# Designing a minibinder for integration host factor subunit beta

The starting design is a 72-residue helical minibinder set against integration host factor subunit beta, part of a bacterial DNA-bending protein.

Target: MTKSEMAEKLAEKINVRKQQAEDIINIFSGSIIEALAKGDKVEIRGFGSFRVRDRAEKQGRNPKTGEKVHVPAKKVPFFKTGKDFRESVDGSETESSSDNS

Starting binder: GFYLEEAAAKFLLSLVEAAGEEPDESMLKSLKKIIKGSPALRKALKKAFKAIFKYDDNPSEGTIKILKILNQ

The two are predicted to dock like this:
């Protein structure tokens, strides 16, 4: 399920516009990213953890300009699902959106 | 894994869905433990739920209860 699709569901659940739901999601994720940048831990027992993964240095290109960009090794935020969460869910939600990942 | 933004959206959506009517005591205890172990998560959820209250004129009792817990 994409971020945009989750924003639509959130908007329907709390009765706000999709753009407002996207803003709420960005506020939440932005605060987590800031905490990870400071070295804080964001772990949710039984659900998963927000982690930082080392990303290898690479040579990329700016998609807007096409210019070669040197991307130094850096820490990339990501989320790892917890084992208990996957086992307690029959996988139905992940299967319904598997093509979108 | 997922990109952080997608995982954050999934967690927030799951939390709102669980609270949509009335969260049970077990869920509230789990939430309290989770935010106690991560002050950063508590802060992030506070910001998110404050924004929900800003945009939603008639928030559910579950959403209100969660924000009260986040403010403790």
């Amino acid at each position: 399920m994409t971020k945009s699709e989750m924003a639509e569901k959130l908007a329907e659940k709390i009765n706000v516009r999709k753009q407002q739901a996207e803003d709420i999601i960005n506020i939440f994720s932005g605060s987590i990213i800031e905490a990870l940048a400071k070295g804080d831990k964001v772990e949710i027992r039984g659900f998963g953890s927000f982690r930082v993964r080392d990303r290898a240095e690479k040579q990329g290109r700016n998609p807007k300009t096409g210019e070669k960009v040197h991307v130094p090794a850096k820490k990339v935020p990501f989320f790892k699902t917890g084992k208990d969460f996957r086992e307690s869910v029959d996988g139905s939600e992940t299967e319904s959106s598997s093509d979108n990942s | 894994g997922f990109y952080l933004e997608e995982a954050a959206a999934k967690f927030l959506l799951s939390l709102v869905e669980a609270a949509g009517e009335e969260p049970d005591e077990s869920m509230l205890k789990s939430l309290k433990k989770i935010i106690k172990g991560s002050p950063a998560l508590r802060k992030a959820l506070k910001k998110a739920f404050k924004a929900i209250f800003k945009y939603d004129d008639n928030p559910s009792e579950g959403t209100i209860k969660i924000l009260k817990i986040l403010n403790q």

The binder's first helix lies across a largely hydrophobic surface that includes target M6, L10, F28 and F50. Its second helix touches target I44, and its third runs past target F28 toward I24. All structures here are predictions, and every verdict on binding is computed from them rather than measured. Each round makes substitutions in the baseline, the best binder so far.

## 1. L12->Q and I34->L

What happens when L12, resting on target I25 and F28, turns polar, and I34, against target I44, becomes leucine?

The modelled interface holds about level, so the baseline stays. Q12 keeps the same neighbors, perhaps because glutamine is long enough to fill leucine's place. L34 retains target I44 and also reaches R45.

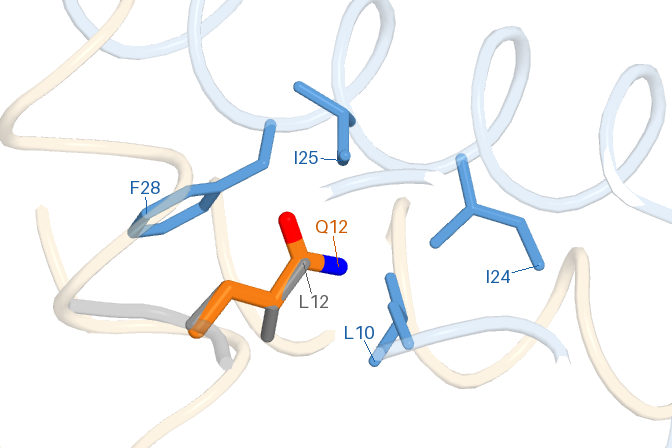
L12->Q beside target L10, I24, I25 and F28, with the old side chain gray, the new one orange and target residues blue. These views use one predicted model apiece and draw its polar contacts as dashes; only those that persist from model to model count as bonds in the text.

## 2. A7->K, A9->P and D56->N

A7 sits on target F50 and F79, A9 meets target M6 and I25, and D56 grazes target I14 and V16. How do lysine, proline and asparagine compare?

There is no clear predicted change, and none is kept. The binder shifts: K7 meets target F47, P9 keeps alanine's partners, and N56 hydrogen-bonds to the backbone of target I14. Binder F11, S14 and L15 take over target F50 from L4, so gains and losses may cancel.

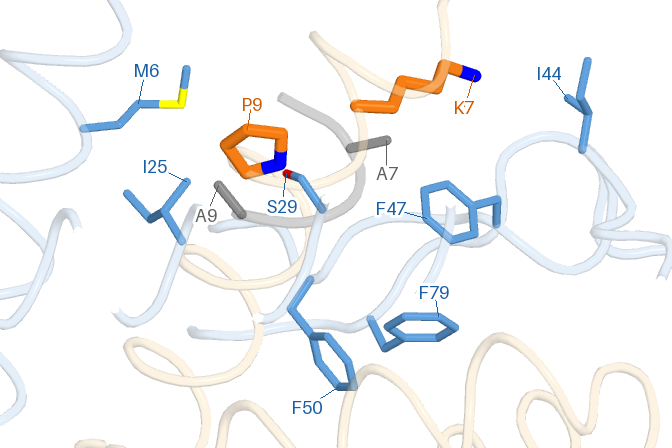
A7->K and A9->P with target M6, I25, F47, F50 and F79.

## 3. F11->Y and G20->V

F11 nestles among target F28, I44 and F47, while G20 has no lasting partner. What do an added hydroxyl and a branched side chain do?

The modelled interface improves, and both enter the baseline. Y11 preserves the ring's contacts, and V20 brushes target K13 and I14. Binder L12 now reaches target I24, and binder E21 forms a salt bridge with target K13. The helix may be better seated, though neither substitution can be credited alone.

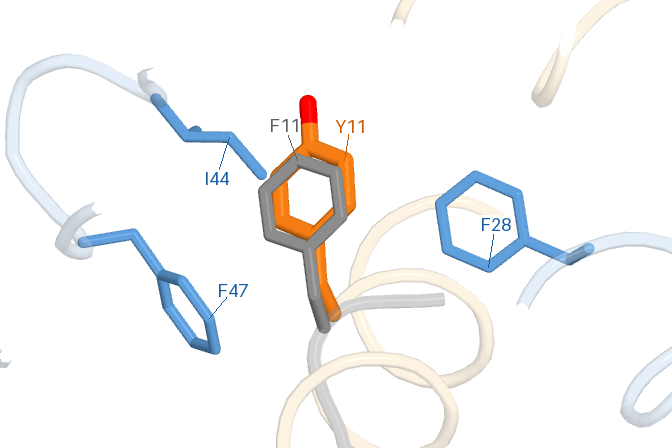
F11->Y among target F28, I44 and F47.

## 4. L12->A and A44->L

Can bulk move from L12, which covers target I24, I25 and F28, to A44, which faces target F28 and S31?

The predicted loss is large, and the pair is dropped. No reliable binding arrangement emerges, so there are no new contacts to read. Alanine could leave a hollow that glutamine was able to fill, or leucine could crowd target F28.

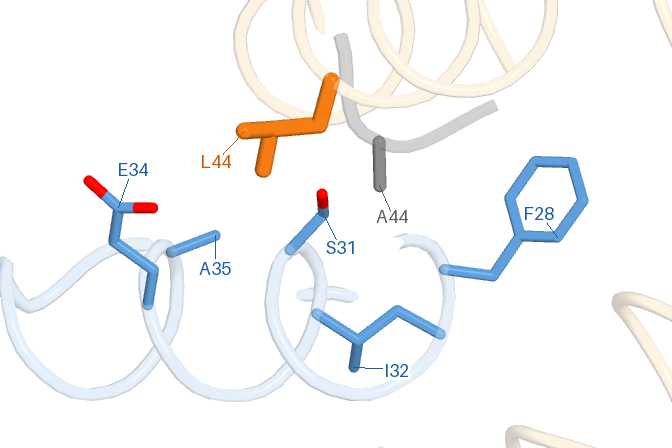
A44->L near target F28, S31 and I32.

## 5. L4->F, E5->S and V16->L

L4 lies against target I33, F50, P77 and F78, E5 forms a salt bridge with target K3, and V16 touches target L10. What follows from enlarging both hydrophobic residues and removing the charge?

The prediction hardly moves, leaving the baseline in place. F4 adds target I32 and L36, and L16 adds target I14, but S5 gives up the salt bridge. The extra packing may merely offset that loss.

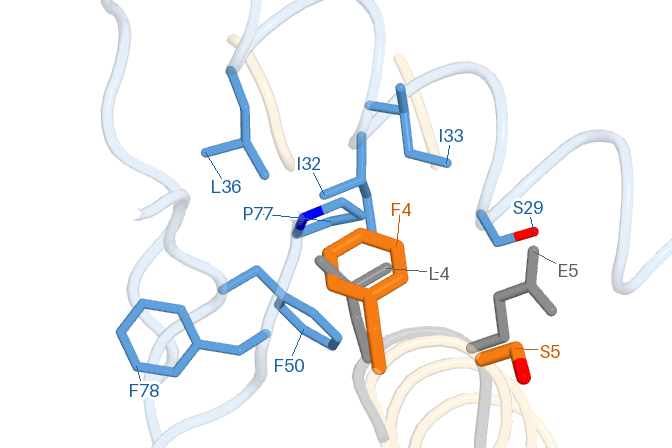
L4->F and E5->S with target I32, I33, L36, F50, P77 and F78.

## 6. F2->N, S38->A and D56->N

How much do the loops matter, where F2 leans on target F79, S38 skims target K41, V42 and E43, and D56 lightly meets target I14 and V16?

The modelled interface is essentially unchanged, and nothing carries forward. N2 lets go of the target, A38 just reaches target E43, and N56 again bonds to the backbone of target I14. The ring at position 2 seems dispensable, at least in this combination.

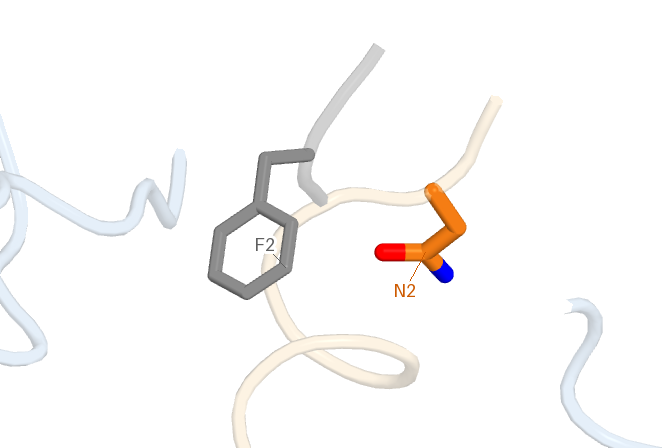
F2->N, with the old binder laid onto the new pose and no target residue close enough to draw.

## 7. L4->P, K10->L and L67->Y

L4 contacts target I33, F50, P77 and F78, K10 lies along target M6 and F47, and L67 is away from the interface. How does the binder fare with proline, leucine and tyrosine?

A predicted gain brings all three into the baseline. P4 keeps target F50, P77 and F78, L10 rests on target F47, and Y67 stays clear of the target. These contacts do not explain the gain. Proline may steady the start of the helix, and leucine may suit an aromatic neighbor better than a charged residue does.

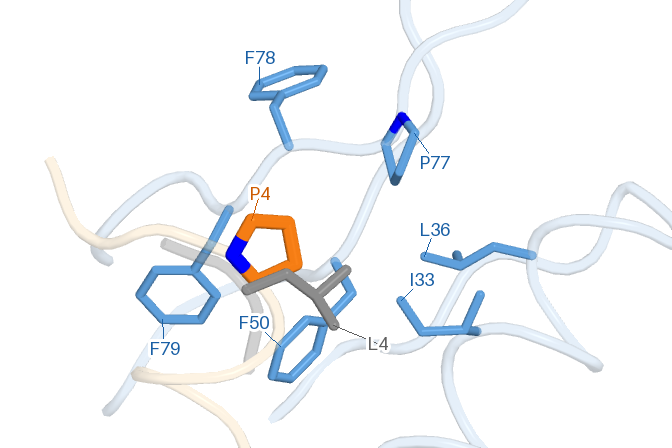
L4->P beside target I33, F50, P77 and F78.

## 8. Y3->S and A18->I

Neither Y3 nor A18 holds the target consistently. Does shrinking one and enlarging the other matter?

Neither gain nor loss is predicted, and the baseline stands. S3 only grazes target F79, I18 finds no partner, and binder F2 loses target T81. Both positions appear peripheral.

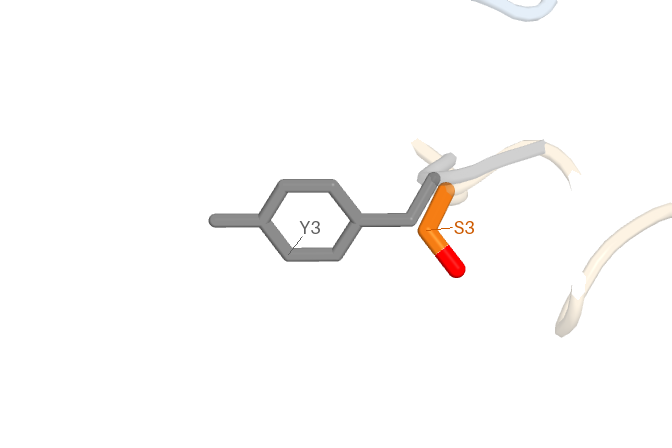
Y3->S, with no target residue near enough to show.

## 9. L45->Q and A51->Q

What does glutamine do in place of L45, which presses on target F28, and A51, which just reaches target I24 and I27?

The modelled interface deteriorates, so both are discarded. Q45 still meets target F28 and Q51 sits more fully on target I24 and I27, while binder I34 loses target I44. Polar amides against these greasy side chains probably cost more than the added contact returns.

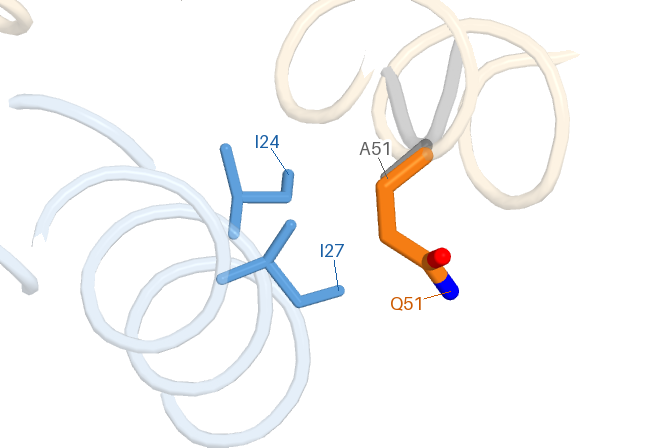
A51->Q next to target I24 and I27.

## 10. Y11->R and L41->N

Y11 and L41 both lie on target F28 and I44, with Y11 also meeting target F47 and L41 target V42. Can arginine and asparagine take their places?

A large predicted loss rules out the pair. The binder no longer has a dependable placement. Phenylalanine and tyrosine both served at position 11, so putting a charge and an amide into this hydrophobic cluster is the likely trouble, though their shares are unknown.

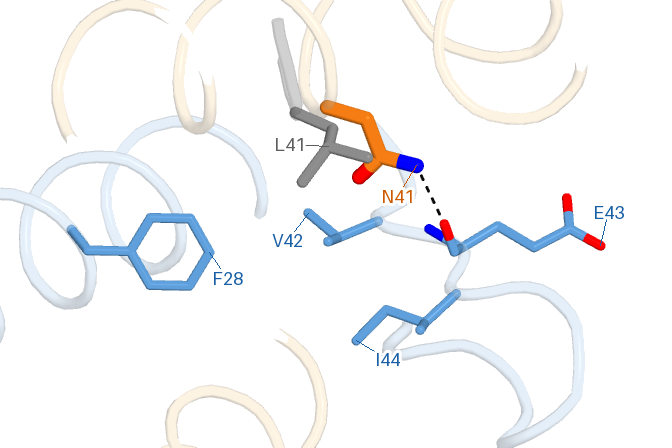
L41->N with target F28, V42, E43 and I44.

## 11. A48->L and I52->F

Is there room for larger side chains at A48, on target F28, and I52, on target I14 and I24?

The modelled interface deteriorates sharply, and neither is adopted. L48 takes up target I24, which binder F52 and L12 no longer touch. The salt bridge from binder E21 to target K13 disappears, as does the contact of binder Y55 with target V16. Added bulk probably wedges a close fit apart.

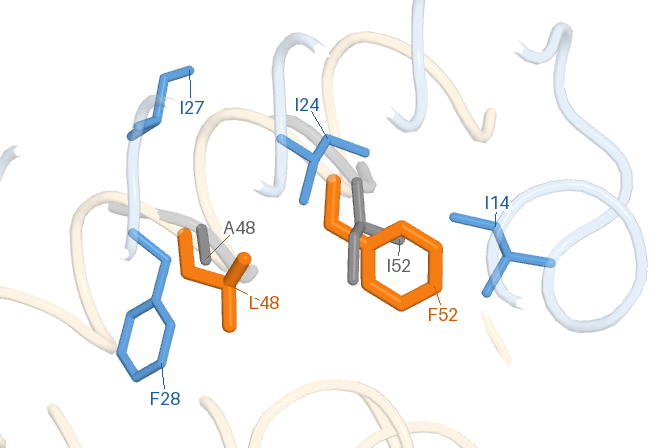
A48->L and I52->F facing target I14, I24, I27 and F28.

## 12. L45->F and N58->S

L45 lies against target F28, and N58 is in a loop with no regular partner. What comes of an aromatic ring and a serine?

The result is a heavy predicted loss, and the baseline is retained. F45 still touches target F28 and S58 stays free, but the binder moves, with F2 leaving target F79 and T81 and E5 arriving at target S29 and I32. Taken with round 9, this suggests that position 45 needs leucine's shape as well as its hydrophobicity.

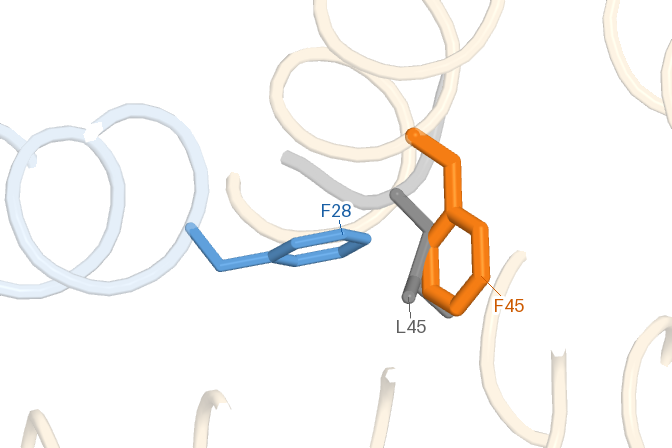
L45->F alongside target F28.

## 13. F2->L and A8->Y

F2 touches target F79 and T81, and A8 tucks against target F28, S29 and F50. How are leucine and tyrosine received?

Here the modelled interface deteriorates greatly, and both are set aside. L2 keeps target F79, while Y8 extends to target I32 and I33. Since position 2 tolerated asparagine, suspicion falls on tyrosine crowding a site that fits alanine.

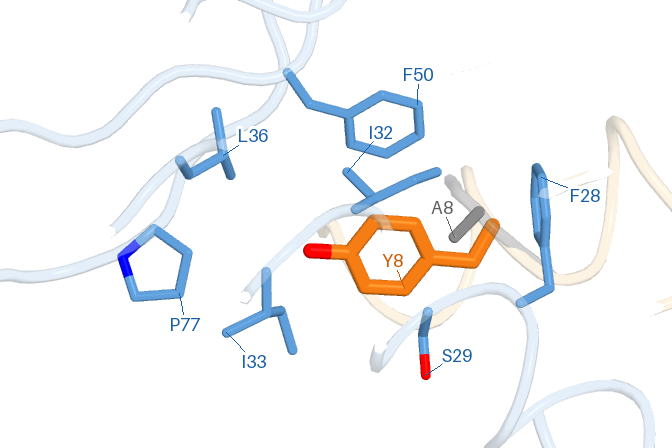
A8->Y among target F28, S29, I32, I33 and F50.

## 14. G1->S, I34->Q and K47->R

G1 has no steady partner, I34 rests on target I44, and K47 skims target I27, S31 and E34. What do serine, glutamine and arginine bring?

They bring a predicted gain and join the baseline. Q34 keeps target I44, meets R45 and hydrogen-bonds to its backbone. R47 makes a hydrogen bond with target S31 and a salt bridge with target E34, while S1 brushes target F79. The new polar links around the hydrophobic center plausibly account for the gain together.

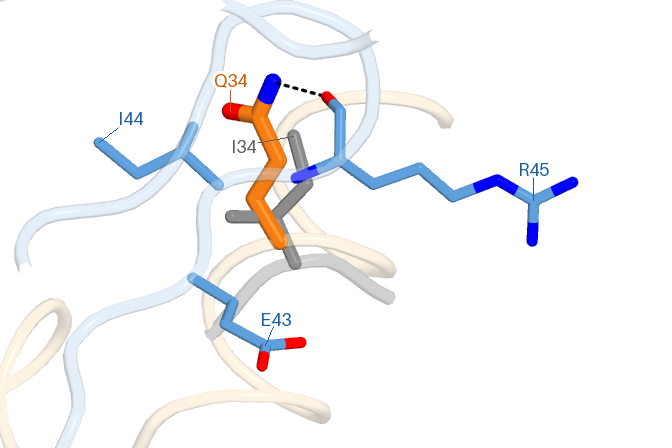
I34->Q by target E43, I44 and R45.

## 15. M27->E and G37->E

M27 and G37, both in the second helix, make no persistent contact. What if each carries a negative charge?

The modelled interface stays much the same, as does the baseline. E37 forms a salt bridge with target R45, which binder K33 now also touches, and E27 remains unpaired. An exposed charge pair may add little because water competes for both partners.

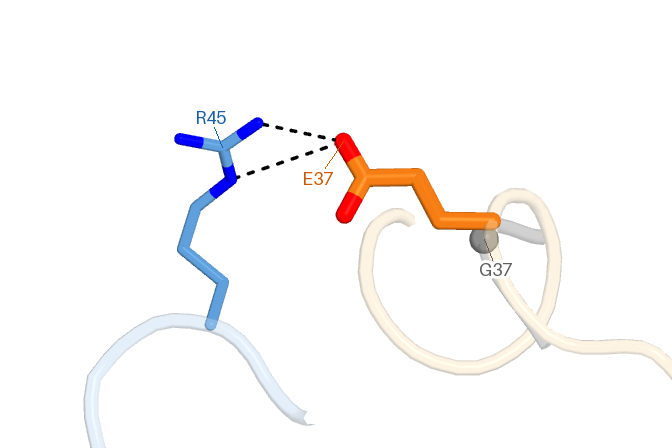
G37->E and target R45.

## 16. A18->I, G37->E and D56->A

A18 and G37 sit clear of the target, while D56 now rests on target N15. How do isoleucine, glutamate and alanine work together?

The predicted outcome is a draw, and none is retained. E37 again pairs with target R45, but binder Q34 loses its packing there. I18 stays free, and A56 only grazes target I14 and V16. These look like minor trades at the rim.

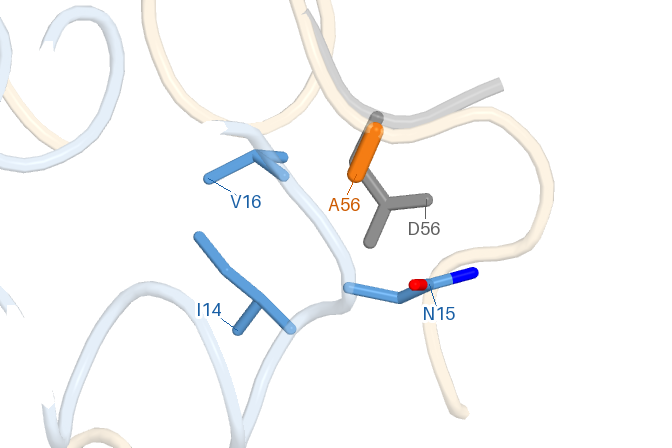
A56 from D56->A near target I14, N15 and V16.

## 17. A7->V, A9->D and L45->Q

What happens when valine replaces A7 on target F50 and F79, aspartate replaces A9 on target M6, and glutamine replaces L45 on target F28?

The predicted loss is severe, and all three are rejected. The model cannot place the binder with confidence. Q45 featured in an earlier loss, and aspartate would put a charge beside methionine. Size alone is a doubtful explanation at positions 7 and 9, which tolerated lysine and proline.

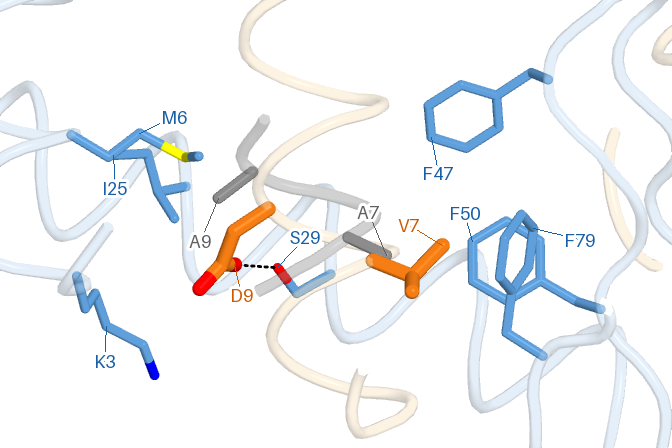
A7->V and A9->D with target M6, I25, F50 and F79.

## 18. S1->P, L12->F and Q34->R

S1 brushes target F79, L12 covers target I24, I25 and F28, and Q34 meets target I44 and R45, bonding to the latter's backbone. How do proline, phenylalanine and arginine compare?

The modelled interface deteriorates, and the baseline is kept. P1 loses touch with the target, F12 trades target I25 for L10, and R34 preserves glutamine's contacts. The ring may fit poorly where leucine and glutamine were accepted, or arginine may be repelled by target R45.

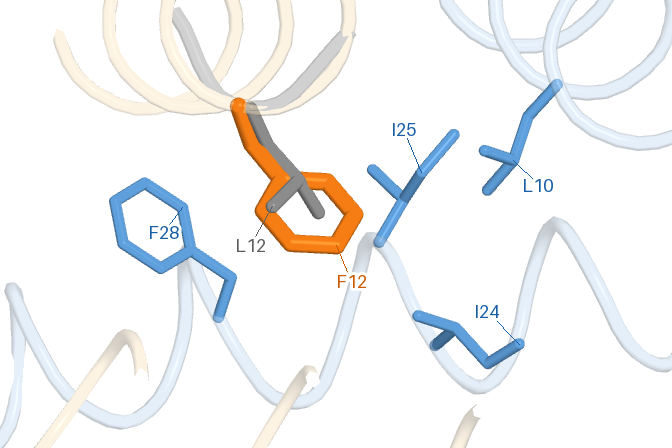
L12->F among target L10, I24, I25 and F28.

## The resulting binder

The best design comes from round 14 and combines G1->S, L4->P, K10->L, F11->Y, G20->V, I34->Q, K47->R and L67->Y. Its interface is confidently modelled and shows a large predicted gain over the start.

Final binder: SFYPEEAAALYLLSLVEAAVEEPDESMLKSLKKQIKGSPALRKALKRAFKAIFKYDDNPSEGTIKIYKILNQ

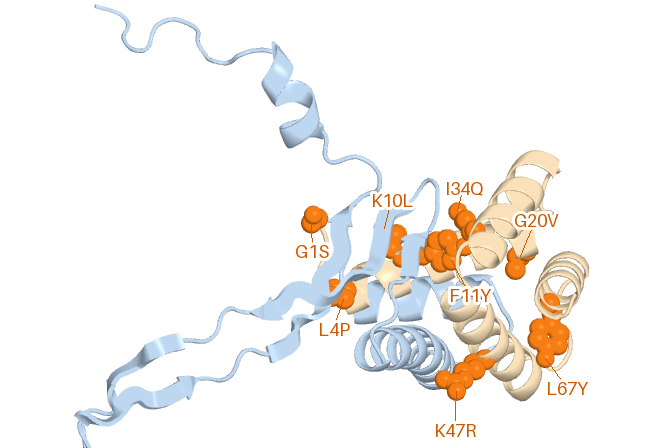
The whole final complex, with the target pale blue, the binder pale orange and side chains that differ from the start as orange spheres.

## What this target wants

The predictions favor a snug hydrophobic fit around target F28. That means an aromatic ring at binder position 11, leucines at 12, 41 and 45, and small alanines at 8, 44 and 48. On either side, binder P4 and A7 cover target F50, and binder I52 and Y55 cover target I24.

At the rim, they favor polar side chains with specific partners: binder Q34 with the backbone of target R45, binder R47 with target S31 and E34, and binder E21 with target K13. An extra salt bridge from position 37 brings no clear predicted benefit.

Substitutions were always combined, so individual blame is uncertain. Still, the predictions argue against added bulk at binder positions 8, 44, 45, 48 and 52, against polar replacements for the hydrophobic side chains at 11, 41 and 45, and against either alanine or phenylalanine at 12.